Student: A glutamate on the target, FliW from Aquipuribacter, is modelled meeting a nanobody through both its backbone and its charged side chain. How does that nanobody respond to substitutions?

The target sequence: MSVMTEETTLTGGRAVQLVHPLPGLPGVTRYRLRGLDEAGVLFTLDSEEGEAVEVSLLLAAPWAFFPDYAPVLSDEDVDLLGLSRAEDALLFVVLTAGETAAGSTANLLAPVVVNQVDDRAVQVLLTGTELPVRAPLAAAA

The starting nanobody: EVQLVESGGGLVQAGESLRLSCAASGSSGGYLLMGWYRQPPGKQREGVAAILFFGSTVYAESVKGRFAISKANAKNTVYLQMNSLRPEDTAVYYCKVIVDGLGYWGQGTQVTVSS

This is the structural model for those sequences.
């Protein structure tokens, strides 16, 4: 795994292919994942197909905000992603703007997981857990 | 619906400063990200700087310490102060905002830094 500037730069990014479209966005499966910062914490996920308007999501590497977050992928999700090794999985949480005074939140129940070997991705739903859909970013630096 | 108007580009000498602005309209607020990207000649578009909704700023390593991003909330306007410009900063600079999971780009403004 490389921690060089290519993974932390805002240039280029990597094309990712969602196995299933995101909820509410049918037919859109090709995206580009771009880093925003040198520490490798913040990313955008931008659609590269679709009709009128670019889908653009802000993602975070969860280790920066939720150091205890350690989801276990089901066998079904491992198969969908084609993962051979756990270290091939890149884990991201989708950020949402909260109400004005409360700040933003992260969806810990449904992380986006990318297989870094072939750039296939799935938004995984961690059913059977008590993980929140709107976790506050209060632990953020 | 969201419209972005960029301004402030131009031709400058190495070592000089330039300030870009981008005024956003067509949304009642709630910008998750407001930032600047650039496309150097013959290269892919790259990120330069962004302000996140919680006020944190992020910068590309190549501009850190030389560029400063700021926002005027009352005007929904983001600024990029570019100091100590170098020829390698030559690029078309694009404003980007994210609102409600959708990304919007400005048309771009040329910045040319001659030696």
């Amino acid at each position: 795994m490389s921690v060089m500037t290519e993974e932390t730069t805002l240039t280029g990014g990597r094309a990712v292919q969602l196995v299933h479209p995101l909820p509410g966005l049918p037919g859109v499966t090709r995206y580009r994942l771009r880093g925003l910062d040198e520490a490798g914490v913040l990313f955008t996920l931008d659609s590269e197909e679709g009709e009128a308007v670019e889908v653009s999501l802000l993602l975070a590497a969860p280790w920066a905000f939720f150091p205890d977050y350690a989801p276990v992928l089901s066998d079904e999700d491992v198969d969908l992603l084609g993962l051979s090794r756990a270290e091939d999985a890149l884990l991201f949480v989708v950020l949402t703007a909260g109400e004005t005074a409360a700040g933003s939140t992260a969806n810990l129940l449904a992380p986006v997981v990318v297989n870094q070997v072939d750039d296939r991705a799935v938004q995984v739903l961690l059913t059977g857990t008590e993980l929140p859909v709107r976790a506050p970013l209060a632990a953020a630096a | 619906e969201v419209q972005l108007v960029e301004s402030g580009g131009g031709l400058v000498q190495a070592g000089e400063s330039l300030r870009l602005s981008c005024a956003a309209s067509g949304s009642s607020g709630g910008y998750l990200l407001m930032g600047w990207y650039r496309q150097p000649p013959g290269k892919q578009r790259e990120g330069v700087a962004a302000i996140l909704f919680f006020g944190s700023t992020v910068y590309a390593e190549s501009v850190k310490g030389r560029f400063a991003i700021s926002k005027a909330n009352a005007k929904n306007t983001v600024y990029l102060q570019m100091n100590s410009l170098r020829p390698e900063d030559t690029a078309v600079y694009y404003c980007k905002v994210i609102v409600d999971g959708l990304g919007y780009w400005g048309q771009g403004t040329q910045v040319t830094v001659s030696s």

Tutor: All the structures and binding effects here come from computational prediction, not laboratory measurement. The nanobody is numbered sequentially along its chain. The glutamate is the target's Glu54, which forms a salt bridge with binder Lys96 and hydrogen bonds with binder Gly103 and Trp105. Each trial modifies the incumbent, the best design so far.

Student: Does Val58Asp, in CDR2, push predicted affinity up or down?

Tutor: Down, and the variant cannot be placed on the target with confidence. The valine rests against target Leu36 and Asp37. An aspartate would probably trade that nonpolar contact for repulsion from Asp37 and nearby Glu38.

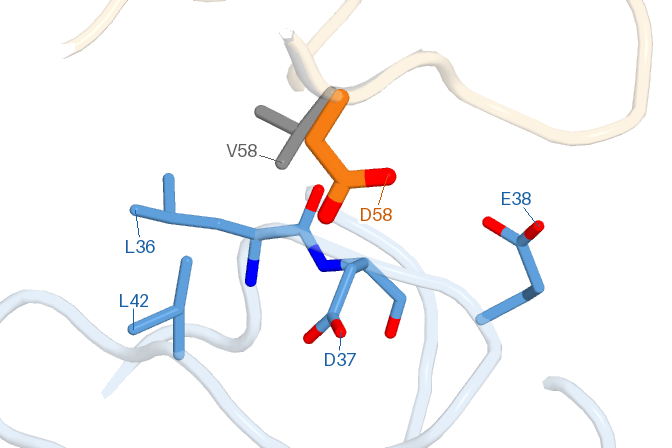
Val58Asp laid onto the earlier design's pose, with the old side chain gray, the new one orange, and target Leu36, Asp37, Glu38 and Leu42 blue. Dashes in these pictures mark polar contacts in a single prediction; the text counts only contacts that most of the models share.

Student: Should Leu33Asp, in CDR1, count as a predicted downgrade?

Tutor: Yes, a large one, again without a reliable pose. The leucine only grazes target Leu36, Thr44 and Leu58, but those surroundings are mostly nonpolar, and stripping water from a charge there is likely to be costly.

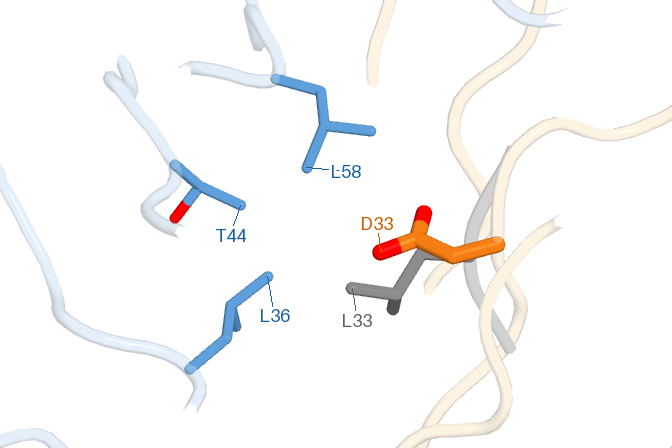
Leu33Asp with target Leu36, Thr44 and Leu58.

Student: Is binding predicted to be tighter or looser after Gly101Gln, in CDR3?

Tutor: Tighter. The glycine's backbone hydrogen bond with target Ser56 survives, and the glutamine adds packing against target Leu57. Elsewhere, binder Leu32 gains contact with target Thr96, and binder Phe53 with target Leu58 and Leu95. The benefit may come from both the new side chain and a snugger overall fit. This becomes the incumbent.

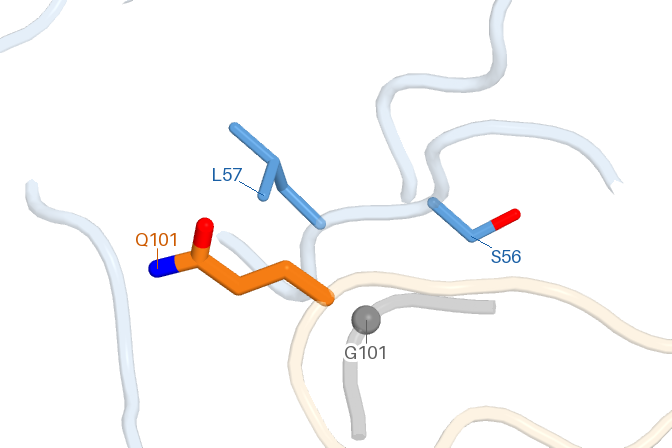
Gly101Gln with target Ser56 and Leu57.

Student: Does Ile98Leu, also in CDR3, reduce predicted binding?

Tutor: Yes, it does. Both side chains lie against target Ser56, so the contacts don't explain the loss. Isoleucine branches closer to the backbone and favors an extended chain, which might matter here.

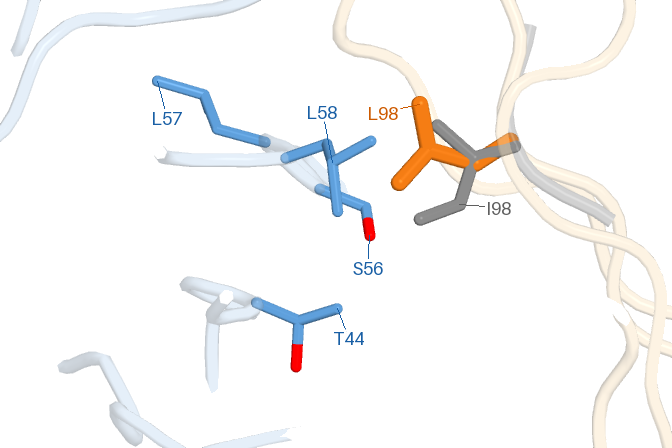
Ile98Leu with target Thr44, Ser56, Leu57 and Leu58.

Student: Which way does Phe53Gln/Gly103Leu, in CDR2 and CDR3, move predicted affinity?

Tutor: Far down, leaving no dependable pose. Binder Phe53 nestles among target Leu58, Leu95, Ala97, Ser104 and Leu137, a largely hydrophobic patch that should suit glutamine poorly. Binder Gly103 makes a backbone hydrogen bond with target Glu54, which a bulky leucine could disturb. Either substitution, or both, could be responsible.

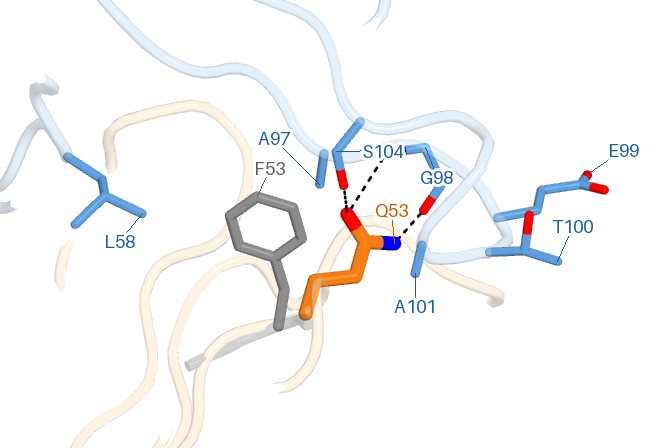
Phe53Gln with target residues including Leu58, Ala97, Ala101 and Ser104.

Student: Is Leu33Phe/Phe54Asn, in CDR1 and CDR2, a predicted downgrade from the incumbent?

Tutor: No, a large upgrade. Where binder Leu33 meets only target Leu36, phenylalanine spans Leu10, Leu36 and Thr44. Binder position 54 gives up packing on target Leu42, the asparagine merely brushing Leu42 and Ala101. Binder Ala50 now reaches target Leu10, binder Leu32 reaches target Leu95, and binder Gly47 forms a backbone hydrogen bond to target Thr11. Target Glu38 loses both a salt bridge with binder Lys64 and an unfavorable neighbor in binder Glu61.

The ring plausibly fills a nonpolar gap, though this trial cannot divide the credit. Both substitutions join Gln101 in the new incumbent.

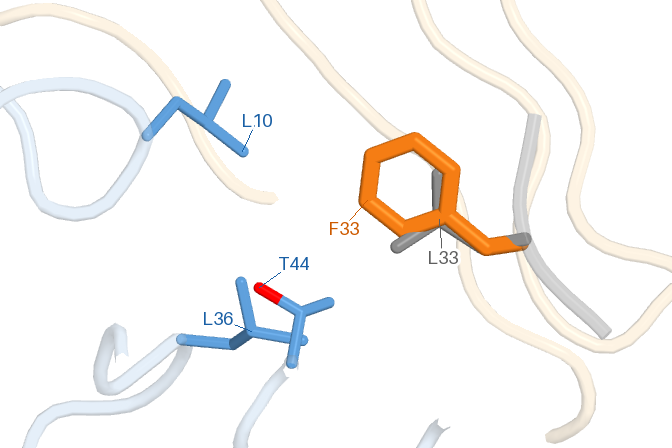
Leu33Phe with target Leu10, Leu36 and Thr44.

Student: Tighter or looser in the model after Leu52Phe/Asn54Val, both in CDR2?

Tutor: Much looser. The new ring keeps the leucine's contacts with target Leu36 and Leu42 and adds Leu58, while the valine only skims target Ala101. However, binder Phe33 and Ala50 lose target Leu10, and the hydrogen bond to target Thr11 disappears. The binder seems to sit differently.

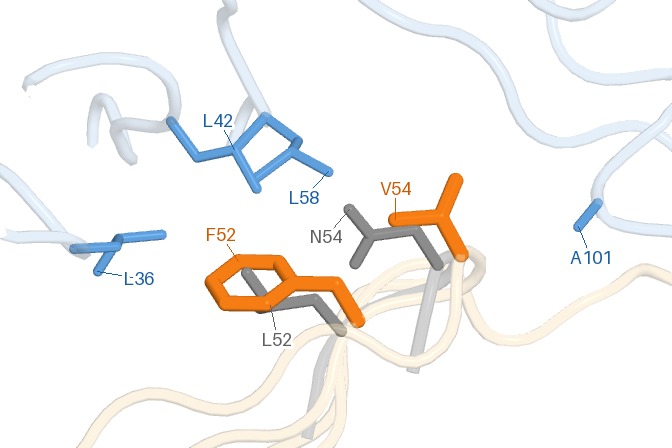
Leu52Phe/Asn54Val with target Leu36, Leu42, Leu58 and Ala101.

Student: Does Leu52Phe alone reduce predicted binding?

Tutor: Yes, sharply, so the valine isn't needed for a large loss. The ring again adds target Leu58, but binder Phe33 loses target Leu10, binder Phe53 loses target Leu42, and the bond to target Thr11 goes. I infer that leucine already fills this space and the larger ring displaces its neighbors.

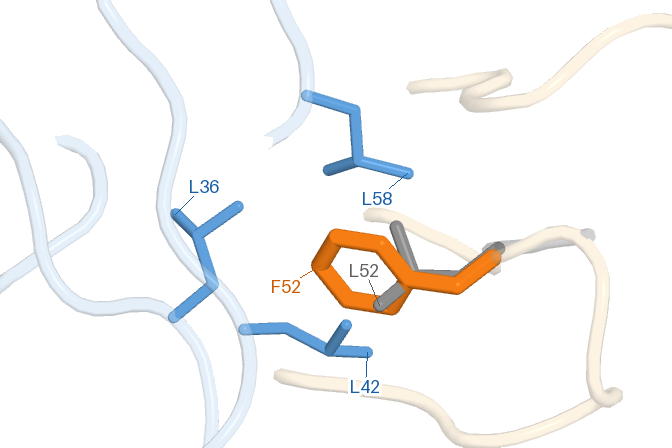
Leu52Phe with target Leu36, Leu42 and Leu58.

Student: What is your view on Phe53Ser/Ile98Ser: predicted affinity up or down?

Tutor: Down a long way, with no convincing pose. In the incumbent, binder Phe53 contacts target Leu42, Leu58, Leu95, Ala101, Ser104 and Leu137, and binder Ile98 rests on target Ser56. Small polar serines could replace little of that packing. Losing the ring looks costly, but it is never changed alone, so that remains an inference.

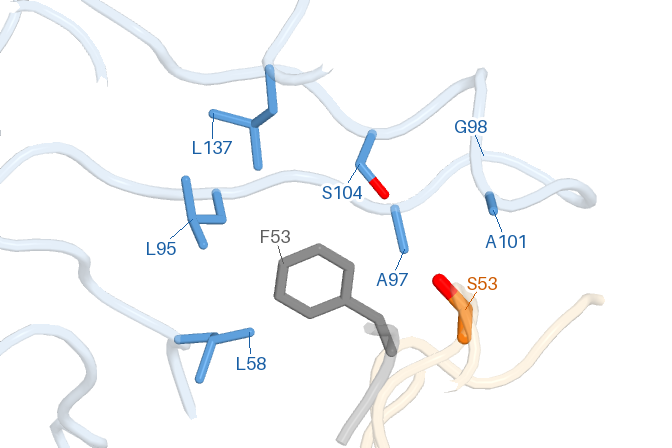
Phe53Ser with target residues including Leu58, Leu95, Ala101, Ser104 and Leu137.

Student: Would the predictions call Ile98Val/Gln101Val a downgrade?

Tutor: Yes, a severe one. Binder position 98 still touches target Ser56, and position 101 keeps both its backbone bond with Ser56 and its packing on target Leu57. The hydrogen bond from binder Gly47 to target Thr11 is lost, but the contacts hardly account for so large a drop, and neither valine can be singled out.

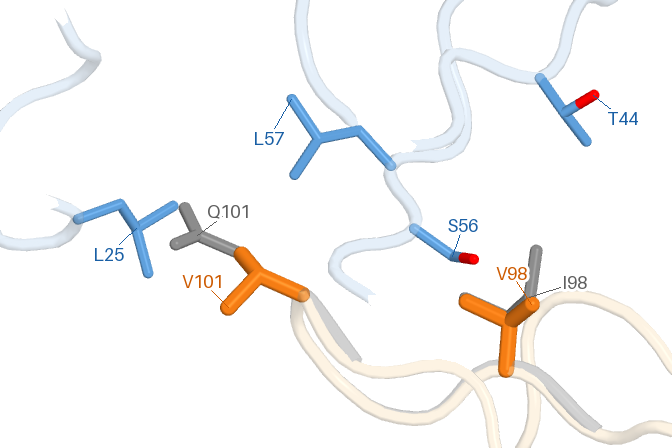
Ile98Val/Gln101Val with target Leu25, Thr44, Ser56 and Leu57.

Student: Tighter or looser predicted binding after Phe33Ile?

Tutor: Far looser. Isoleucine touches target Leu58 in place of Leu10, Leu36 and Thr44. Binder Ala50 loses target Leu10, binder Leu32 loses target Leu95, and binder Gly47 returns to its starting backbone bond with Leu10. With Asn54 still present, this supports a real role for the ring. Being hydrophobic is apparently not enough without the right reach and shape.

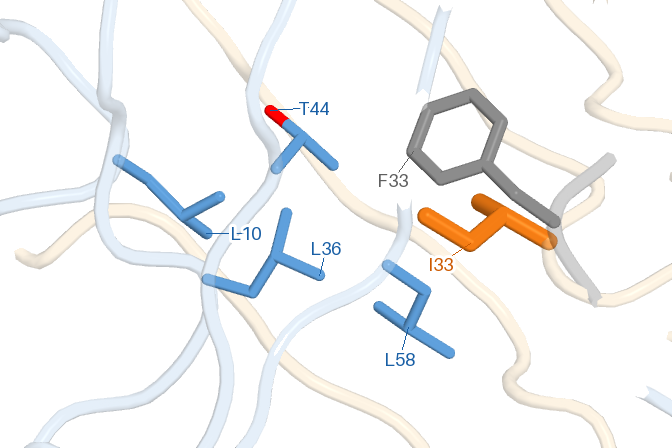
Phe33Ile with target Leu10, Leu36, Thr44 and Leu58.

Student: Does Gly30Ala, in CDR1, weaken binding in the model?

Tutor: Yes, it weakens it. The glycine scarcely meets target Ala97 and Gly98, whereas alanine makes a backbone hydrogen bond with Gly98 and packs against Thr100. Yet binder Leu32 loses target Leu95, and the bond to target Thr11 goes. Perhaps glycine allows a loop shape that seats the rest of the binder better.

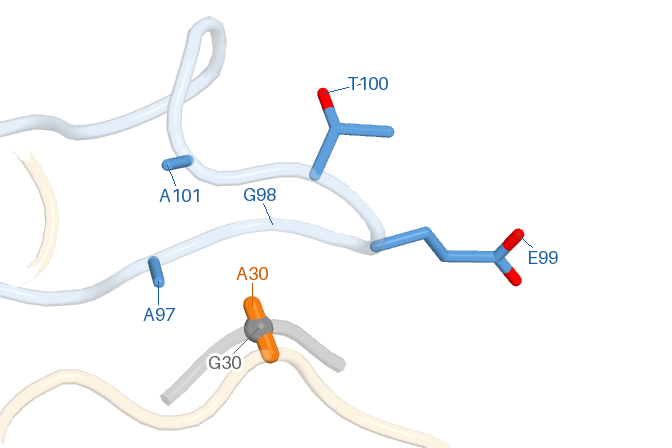
Gly30Ala with target residues Ala97 through Ala101.

Student: Does Leu32Val/Lys96His, in CDR1 and CDR3, send predicted affinity up or down?

Tutor: Steeply down. The shorter valine keeps target Leu58, Thr96 and Ala97 but misses Leu95. The lysine forms salt bridges with target Asp46 and Glu54 and a hydrogen bond to Ser56, while histidine, shorter and mostly uncharged, only grazes Asp46 and Ser56. Packing on target Leu10 also suffers. The lost salt bridges are a likely cause, though the two substitutions aren't separated.

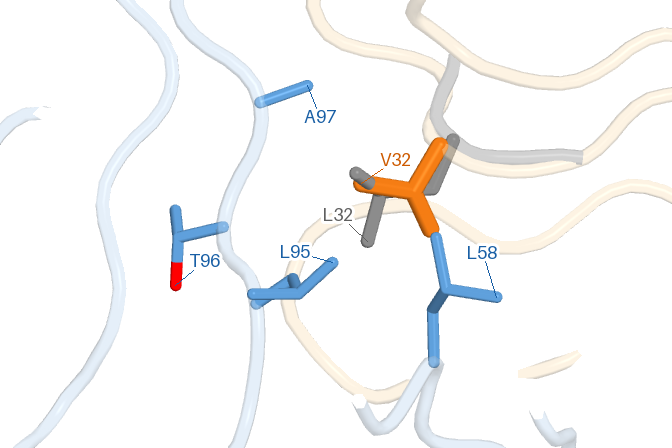
Leu32Val with target Leu58, Leu95, Thr96 and Ala97.

Student: Should Leu102Phe, in CDR3, be considered a predicted downgrade?

Tutor: No, essentially a lateral move. The phenylalanine keeps the leucine's contact with target Val53, adds Leu25 and Val55, and makes a backbone bond with Ser56. Meanwhile binder Trp105 stops packing on target Glu54, and the bond to target Thr11 is lost. Gains and losses may cancel, and the incumbent keeps its leucine.

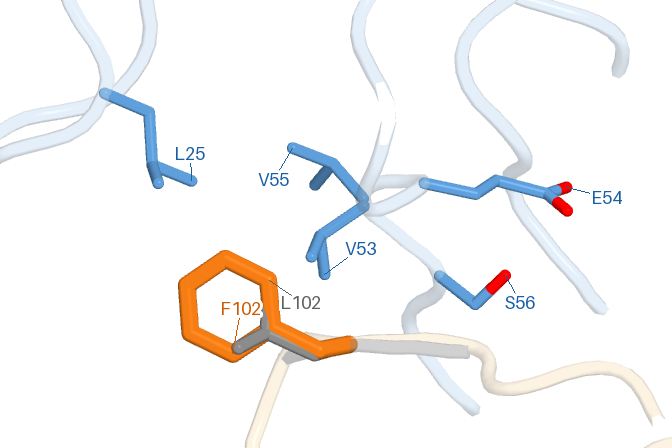
Leu102Phe with target Leu25, Val53, Glu54, Val55 and Ser56.

Student: Tighter or looser, by prediction, after Gly30Asn/Phe33Tyr?

Tutor: Looser. The asparagine brushes more of the target than glycine does, from Ala97 through Ala101, but only lightly. Tyrosine keeps target Leu36 and Thr44 but loses Leu10, as does binder Ala50, and the bond to target Thr11 goes. Its hydroxyl may fit that nonpolar spot poorly, or losing the glycine may be to blame.

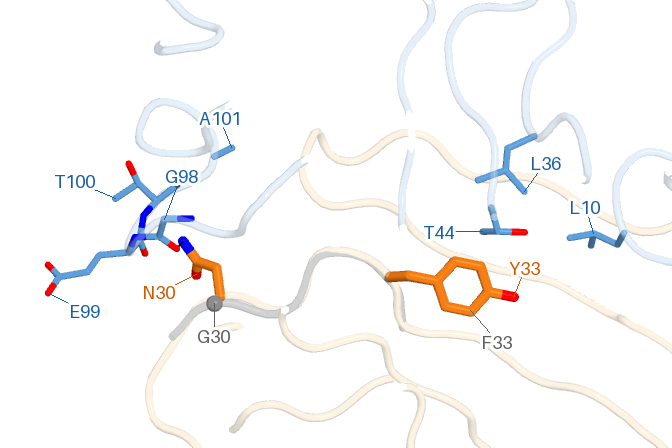
Gly30Asn/Phe33Tyr with target residues including Leu10, Leu36, Thr44, Gly98 and Thr100.

Student: Is Gly30Tyr/Ala50Met, in CDR1 and CDR2, expected to reduce binding?

Tutor: Yes, it is. The tyrosine packs against target Thr100 and Ala101, and methionine retains the alanine's contact with target Leu10. But binder Phe33 loses Leu10, binder Trp105 loses its packing on target Glu54, and the bond to target Thr11 goes. Methionine might crowd Phe33, although every variant replacing binder Gly30 fares worse, so the cause is unresolved.

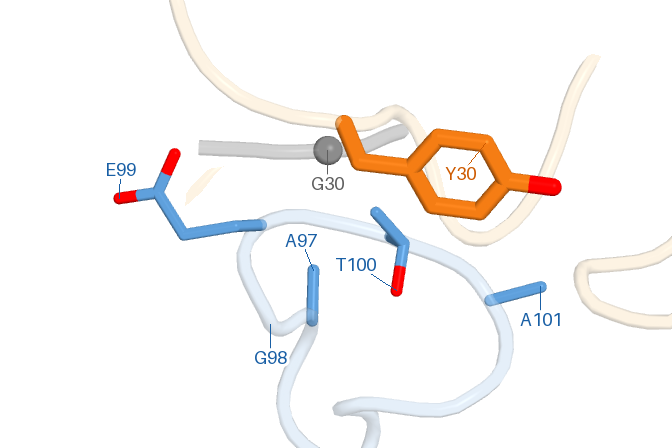
Gly30Tyr with target residues Ala97 through Ala101.

Student: Which design comes out best overall?

Tutor: The one carrying Leu33Phe/Phe54Asn/Gly101Gln. It is predicted to bind far better than the starting nanobody, with moderate confidence in the modelled interface.

Its sequence: EVQLVESGGGLVQAGESLRLSCAASGSSGGYLFMGWYRQPPGKQREGVAAILFNGSTVYAESVKGRFAISKANAKNTVYLQMNSLRPEDTAVYYCKVIVDQLGYWGQGTQVTVSS

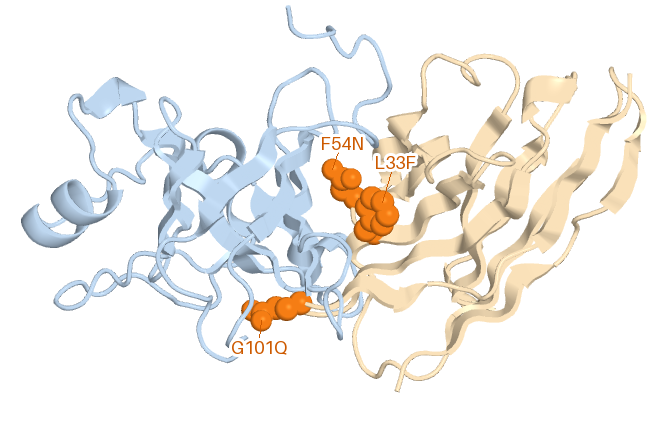
The final complex, with the target pale blue, the binder pale orange, and side chains that differ from the start as orange spheres.

Student: So what does this target want from a binder?

Tutor: The predictions favor well-fitted nonpolar side chains over its leucine-rich surface. On the binder, that means Phe33 spanning target Leu10, Leu36 and Thr44, Leu52 against target Leu36 and Leu42, and Val58 against target Leu10 and Leu36. Binder Leu32 and Phe53 cover the patch around target Leu58 and Leu95, though their evidence comes from paired substitutions.

Along target residues 54 to 57, the predictions favor backbone hydrogen bonds from binder Gln101 and Gly103, with the glutamine lying on target Leu57 and binder Ile98 on target Ser56. A long positive side chain, binder Lys96, appears to suit target Asp46 and Glu54. Binder position 102 accepts leucine or phenylalanine, while position 30 seems best left as glycine.

The predictions argue against aspartate at binder position 33 or 58, isoleucine at 33, phenylalanine at 52, leucine at 98 and, less certainly, polar replacements at 53. Added contacts deserve caution when they come at the expense of packing around target Leu10 or Leu95.